# Fitting a nanobody to the helices of an ArsR-family regulator

A helical surface that mixes oily and polar side chains poses a chemical problem: a binder gains by covering the oily ones, but pays for any polar group it buries without a partner. Here the surface belongs to an ArsR-family transcriptional regulator from Agreia sp. VKM Ac-1783, and the binder is a 126-residue nanobody.

Target sequence: MNDEIDRIFHALADATRRDIVRRAITDGHSVTSLAEHYDMSFAAVQKHVQVLERALLVTKERRGREQLVRGRVDTIGRAATLLQAYEQIWAQRALHIDEILAEDTPKEQS

Starting nanobody: EVQLVESGGGLVQPGGSLRLSCAASGRTFSTFIMAWFRQAPGQEREFVAGILLYLDADLYADSVRGRFTNSRDNSKNTLYLQMNSLRAEDTAVYYCAAQSPLRGDYSQSDSTFDYWGQGTLVTVSS

Here is the predicted structure of the unmutated complex.
Amino acid sequence: MNDEIDRIFHALADATRRDIVRRAITDGHSVTSLAEHYDMSFAAVQKHVQVLERALLVTKERRGREQLVRGRVDTIGRAATLLQAYEQIWAQRALHIDEILAEDTPKEQS
Amino acid sequence: EVQLVESGGGLVQPGGSLRLSCAASGRTFSTFIMAWFRQAPGQEREFVAGILLYLDADLYADSVRGRFTNSRDNSKNTLYLQMNSLRAEDTAVYYCAAQSPLRGDYSQSDSTFDYWGQGTLVTVSS
Repeated sequence: MNDEIDRIFHALADATRRDIVRRAITDGHSVTSLAEHYDMSFAAVQKHVQVLERALLVTKERRGREQLVRGRVDTIGRAATLLQAYEQIWAQRALHIDEILAEDTPKEQS
Repeated sequence: EVQLVESGGGLVQPGGSLRLSCAASGRTFSTFIMAWFRQAPGQEREFVAGILLYLDADLYADSVRGRFTNSRDNSKNTLYLQMNSLRAEDTAVYYCAAQSPLRGDYSQSDSTFDYWGQGTLVTVSS
């Protein structure tokens, strides 16, 4: 089991954390700036950012005197790759079933 | 497998606005990023703006941030680019592009995008 992928899905299971990642992908934000968007304490937002940081969904980047939270597209990509691989497996299973059914289909005389 | 058709290009004065559209069809569920690139004569094709579809997250090149805005109509499977405060240096052919989640390399480089439209010309003339 990949602990990294488990942390990613755990972190994304929360609507506030998904919104934080979305904002942080678009532009860098301080925790103070992020907190302006949510009806919760600064400490609560900071805990969300910590969960995201442990999952590598965000990083902190120094810009001048500020620490900016930035989203990591590559980490989202790892989750997307797993989900797409499952979709490919199911798509190939459906095609295989269709092939089996086509082999058993009576032929028409032309 | 994904077909992309751009529209909305044209001639506009500096400071003006245009809205580009990119209609997607085919197996669009296998798209990770849909994006706009542009290429001016004698220049390399460059990333302009895009959307990470899994989170509905906007991506912008620094040169257009604050002036260009993504939007999407999921019912029509269409990506829009609203371009405001246009400048002469925004003159280019604009391409819609789509990136597969199976790439493994999620950079904003044009080499990581698998599907491309034919392009629509935007001219900003003084």

Every structure and binding outcome here comes from computation, not experiment. Numbering runs sequentially along each chain and follows no antibody scheme. Replacements are always in the binder, and each variant is built on and compared with the current lead, initially the starting design.

## L59→F

Does L59→F sacrifice predicted binding strength? Yes, a great deal. In CDR2, L59 rests against the target's I25, but with phenylalanine the complex cannot be placed reliably. A broad, rigid ring may not fit where a branched chain does.

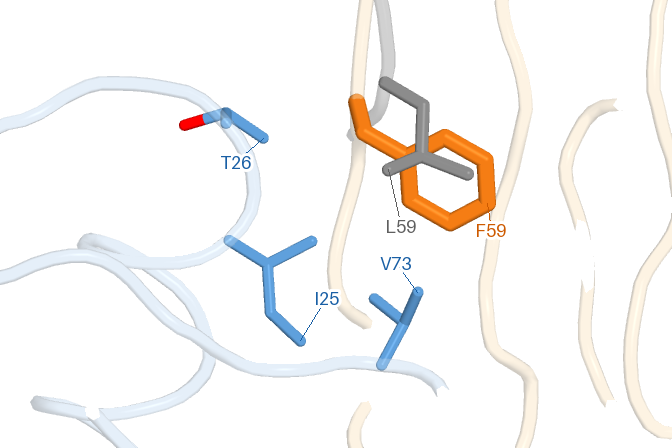
L59→F near target I25, T26 and V73, with the old side chain gray, the new one orange and the target's residues blue. In every panel, a dashed line is a polar contact in that particular model; the text goes by what most predictions agree on, which may be fewer bonds.

## L52→F + L102→S

Is L52→F + L102→S expected to keep, gain or lose binding? It is likely to lose heavily. L52 in CDR2 contacts target I76, and L102 in CDR3 lies against target Q84. The variant has no dependable pose, and either added bulk at 52 or lost coverage at 102 could be responsible.

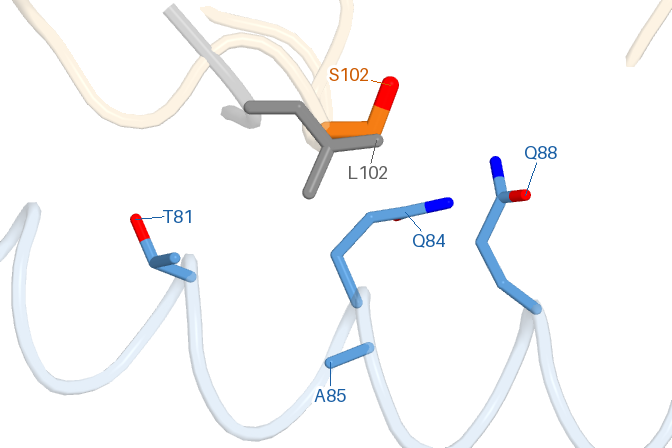
L102→S, overlaid on the earlier pose, near target T81, Q84, A85 and Q88.

## Y54→H + L55→W

If you tried Y54→H + L55→W, what would you anticipate? The prediction is a steep decline. In CDR2, Y54 covers target A80, while L55 nestles among target R18, V21 and I76. Histidine is more polar and tryptophan much larger than what each replaces. Together they leave the binding geometry uncertain, and their effects cannot be separated here.

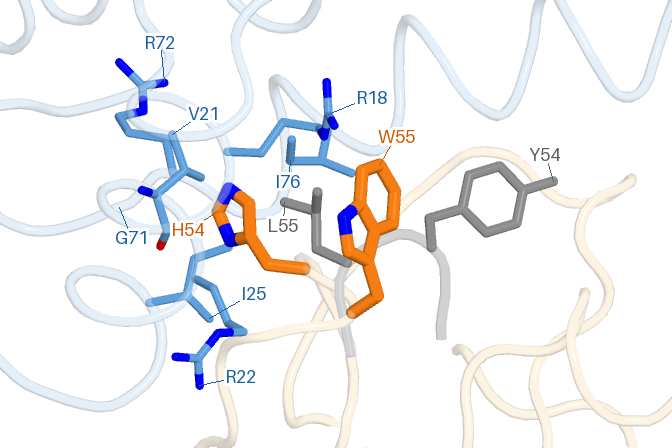
Y54→H + L55→W, overlaid on the earlier pose, near target R18, V21, R22 and I76.

## D56→I

Does D56→I cost binding strength? Yes, the modelled loss is large, and no trustworthy pose emerges. D56 only grazes target R22, so contacts explain little. Aspartate may support the CDR2 turn or offer a favorable charge near that arginine.

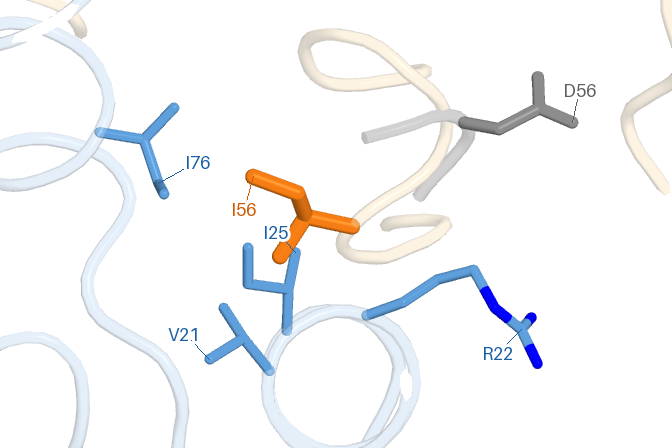
D56→I, overlaid on the earlier pose, near target V21, R22, I25 and I76.

## Y54→I

Should Y54→I keep, gain or lose binding? It is predicted to gain, and becomes the current lead. Tyrosine lies against target A80, whereas isoleucine lightly brushes I76, A80 and L83. An aliphatic chain may suit this nonpolar patch better, though such faint contacts hardly explain the gain.

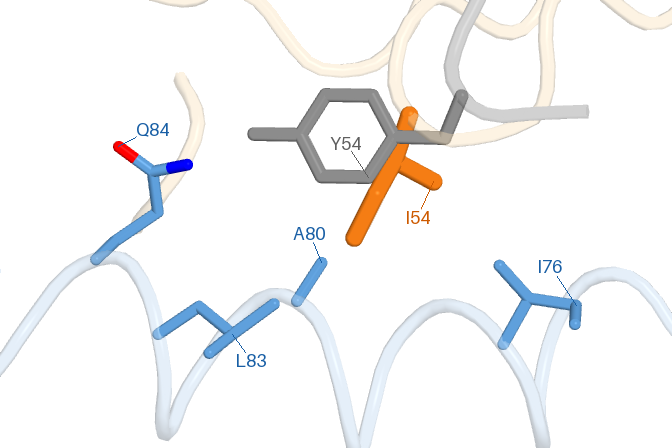
Y54→I near target I76, A80, L83 and Q84.

## F29→S + Y106→F

What would you anticipate from F29→S + Y106→F? An improvement is predicted, and both replacements are carried forward. In CDR1, F29 touches target E87 in the starting design but has no stable contact in the current lead; serine hydrogen-bonds to that glutamate.

In CDR3, removing Y106's hydroxyl ends its hydrogen bonds to target T81 and the G77 backbone, though the ring lies against D74 and G77. Binder L55 also regains contact with target R18. The serine bond may outweigh the losses, but neither replacement is tested alone.

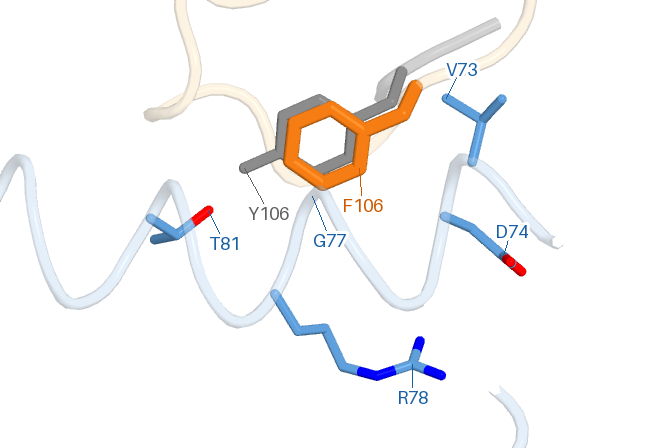
Y106→F near target D74, G77, R78 and T81.

## L52→I

Does L52→I sacrifice strength? No, predicted strength improves, making this the current lead. Isoleucine keeps leucine's contacts with target V73 and I76 and adds I25, while binder I54 settles against I76. Branching closer to the backbone seems to fit this hydrophobic cluster better, with no added volume.

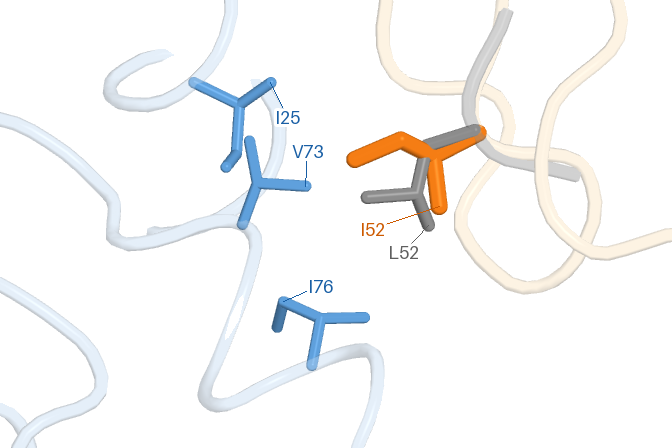
L52→I near target I25, V73 and I76.

## L59→G + F106→P

Is L59→G + F106→P likely to keep, gain or lose binding? A large loss is expected, with no credible pose. Glycine removes the side chain that meets target I25. Proline removes the ring over target D74 and G77 and constrains the CDR3 backbone. Either could be damaging.

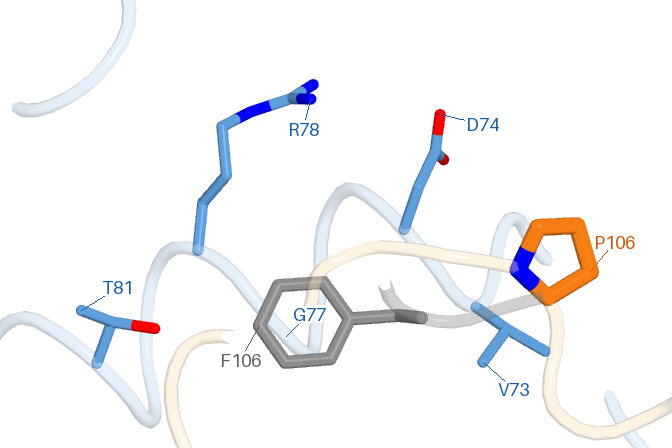
F106→P, overlaid on the earlier pose, near target D74, G77, R78 and T81.

## I54→L + F106→Y

If you tried I54→L + F106→Y, what would follow? Predicted binding improves, and the pair joins the current lead. Position 54 shifts from target I76 and A80 to A80 and L83. The restored tyrosine keeps D74 and G77, reaches R78, and again hydrogen-bonds to T81 and the G77 backbone. Binder P101 also settles against T81.

The credit cannot be divided, but this suggests that the earlier gain with F106 need not have come from removing the hydroxyl.

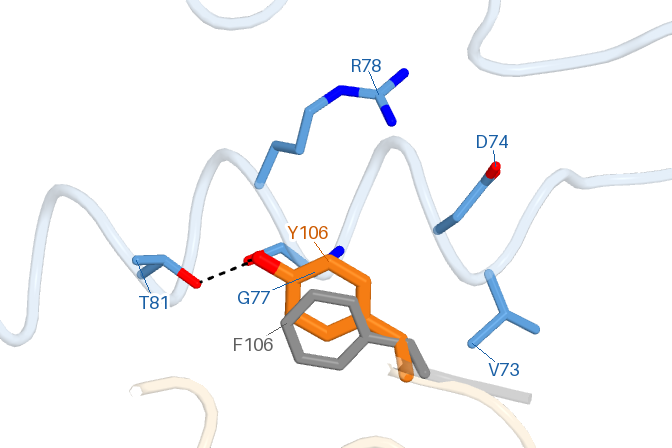
F106→Y near target D74, G77, R78 and T81.

## Y106→R

Does Y106→R give up binding strength? Yes, the predicted drop is severe, and the nanobody's placement becomes unreliable. Arginine can donate hydrogen bonds, but probably cannot reproduce an aromatic ring lying over target G77. It would also bring positive charge near target R78.

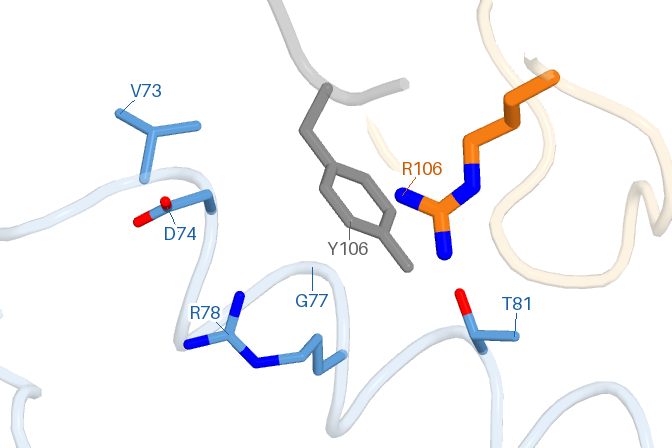
Y106→R, overlaid on the earlier pose, near target D74, G77, R78 and T81.

## P101→G

Would P101→G keep, gain or lose binding? It is expected to lose a great deal, with no convincing pose. P101 fits against target A80, T81 and Q84, and its backbone hydrogen-bonds to T81. Glycine removes the ring and probably loosens CDR3, making that bond harder to hold.

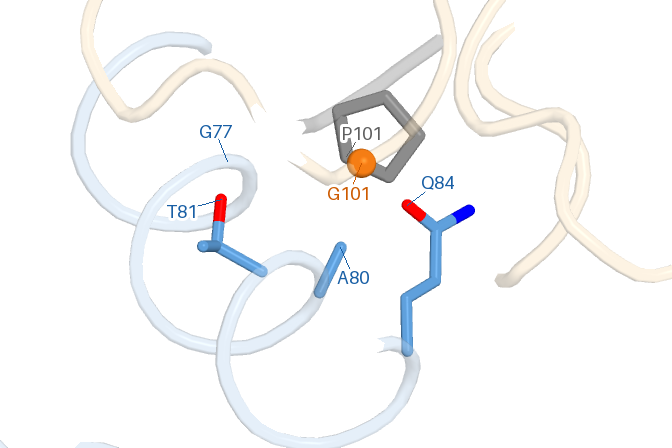
P101→G near target G77, A80, T81 and Q84.

## F32→N

What outcome would you anticipate for F32→N? A sharp decline is predicted, and the pose is no longer well defined. From CDR1, F32 spans target V73, I76, G77 and A80. Small glycine and alanine leave room for a ring on the helix, a space that short, polar asparagine probably fills poorly.

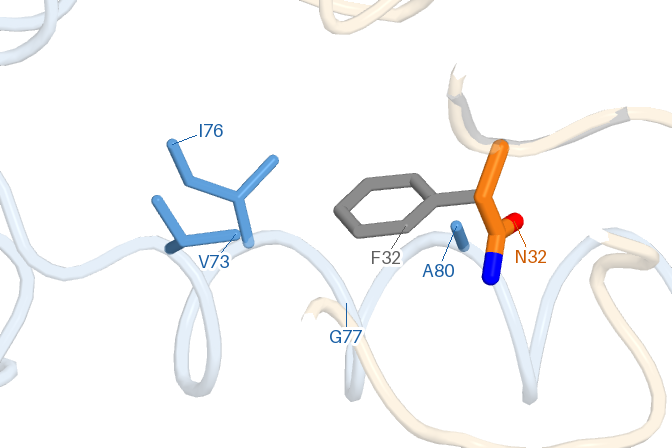
F32→N, overlaid on the earlier pose, near target V73, I76, G77 and A80.

## L54→A

Does L54→A sacrifice strength? Yes, predicted binding is far weaker. Leucine reaches target A80 and L83, while alanine makes no lasting contact. Binder L55, P101 and Y106 also lose touch with target V21, T81 and R78, respectively. Although isoleucine outperforms the larger tyrosine here, this position apparently needs enough nonpolar bulk to help seat the loops.

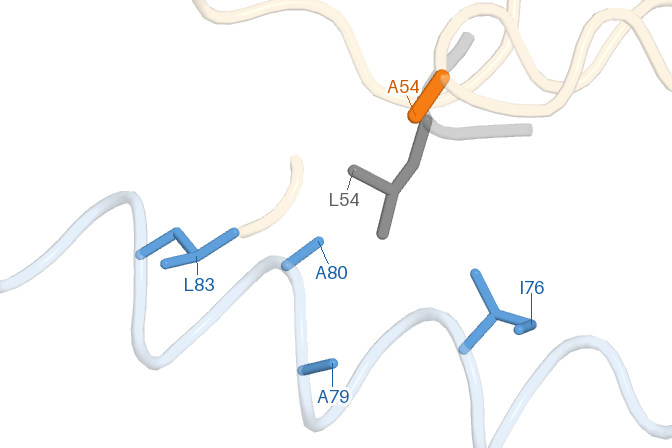
L54→A near target I76, A79, A80 and L83.

## S30→R

Is S30→R expected to keep, gain or lose binding? It is likely to keep about the same strength, so the current lead stands. In CDR1, S30 only skims target Q84. Arginine lies against it and forms a salt bridge with target E87, but binder S29 loses its hydrogen bond to that glutamate. One polar interaction seems simply to replace another.

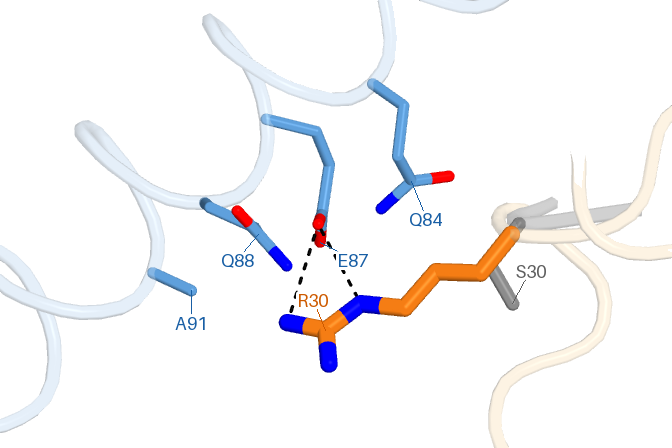
S30→R near target Q84, E87, Q88 and A91.

## F32→W + Y106→S

If you tried F32→W + Y106→S, what would you expect? The prediction is a major decline, without a reliable pose. Tryptophan may crowd F32's site beside target I76 and A80. Serine retains a hydroxyl but lacks tyrosine's ring and probably its reach to target T81. Neither effect is isolated.

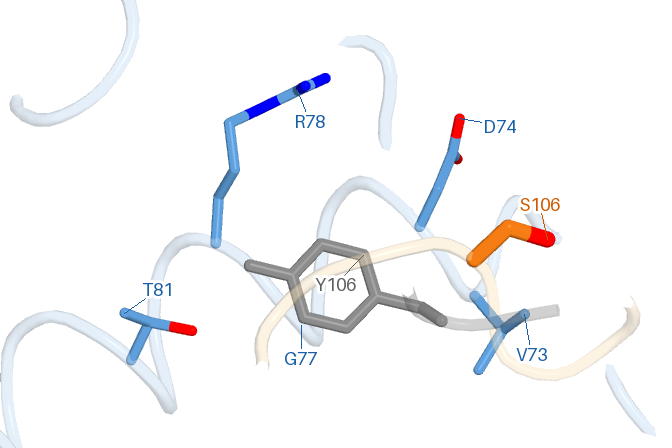
Y106→S near target D74, G77, R78 and T81.

## F32→Q + A57→W

Does F32→Q + A57→W cost strength? Yes, the computed loss is large, and the arrangement of the complex is uncertain. Glutamine puts a polar amide on F32's hydrophobic site, echoing the asparagine variant. In CDR2, A57 sits against target R22 and I25, where tryptophan may lack room. Either change might suffice.

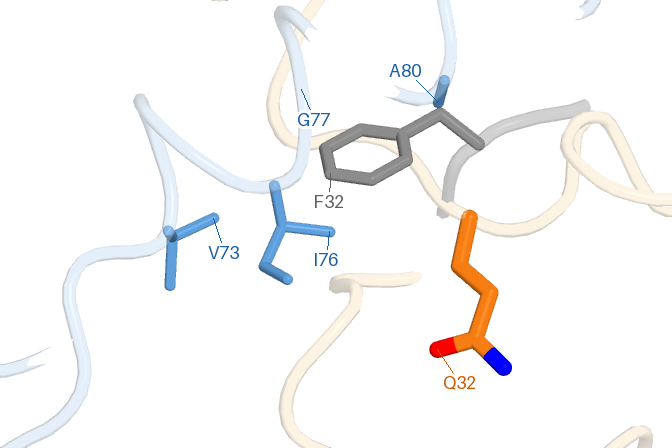
F32→Q near target V73, I76, G77 and A80.

## L55→W

Will L55→W alone keep, gain or lose binding? It is predicted to lose heavily, with no pose that can be trusted. The space among target R18, V21 and I76 seems to accommodate leucine but not an indole. Tryptophan could therefore account for the earlier Y54→H + L55→W result, leaving histidine's own effect unknown.

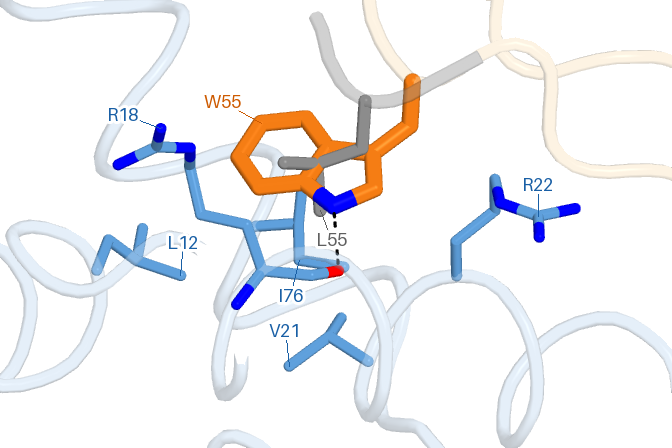
L55→W near target R18, V21, R22 and I76.

## What this target wants from a binder

The best design is the lead reached with I54→L + F106→Y. It differs from the start by F29→S + L52→I + Y54→L, and is predicted to bind far better, with a confidently modelled interface.

Final nanobody: EVQLVESGGGLVQPGGSLRLSCAASGRTSSTFIMAWFRQAPGQEREFVAGIILLLDADLYADSVRGRFTNSRDNSKNTLYLQMNSLRAEDTAVYYCAAQSPLRGDYSQSDSTFDYWGQGTLVTVSS

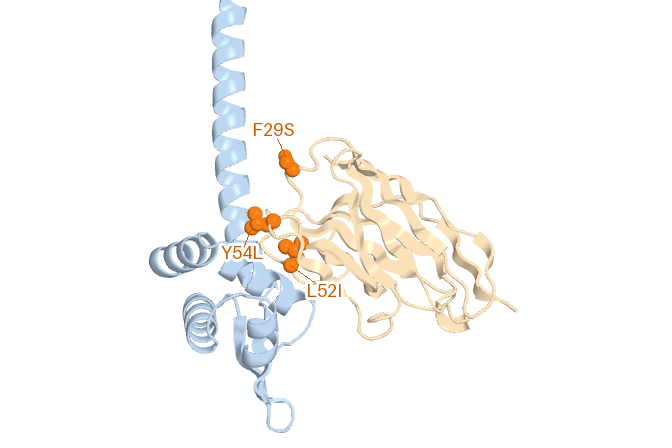
The final complex, with the target pale blue, the binder pale orange and side chains that differ from the start as orange spheres.

The predictions favor closely fitted nonpolar side chains over the target's V21, I25, V73, I76, A80 and L83. In the binder, that means phenylalanine at 32, isoleucine at 52, a medium-sized aliphatic residue at 54, and leucine at 55 and 59. In CDR3 they favor proline at 101 and an aromatic ring at 106 over target G77, with tyrosine also able to hydrogen-bond to T81.

Around this core, target E87 accepts a polar partner from binder S29 or R30, with no predicted benefit from adding the arginine. Target T26 is held by the binder's D58 backbone and framework Y60 and R65, none of which is varied. A57 and L102 change only in pairs, so their individual needs remain open.

The predictions argue against bulky rings at 55 or 59, asparagine at 32, alanine at 54, isoleucine in place of D56, glycine at 101 and arginine at 106. On this surface, they favor refining the shape of a hydrophobic side chain over simply enlarging it.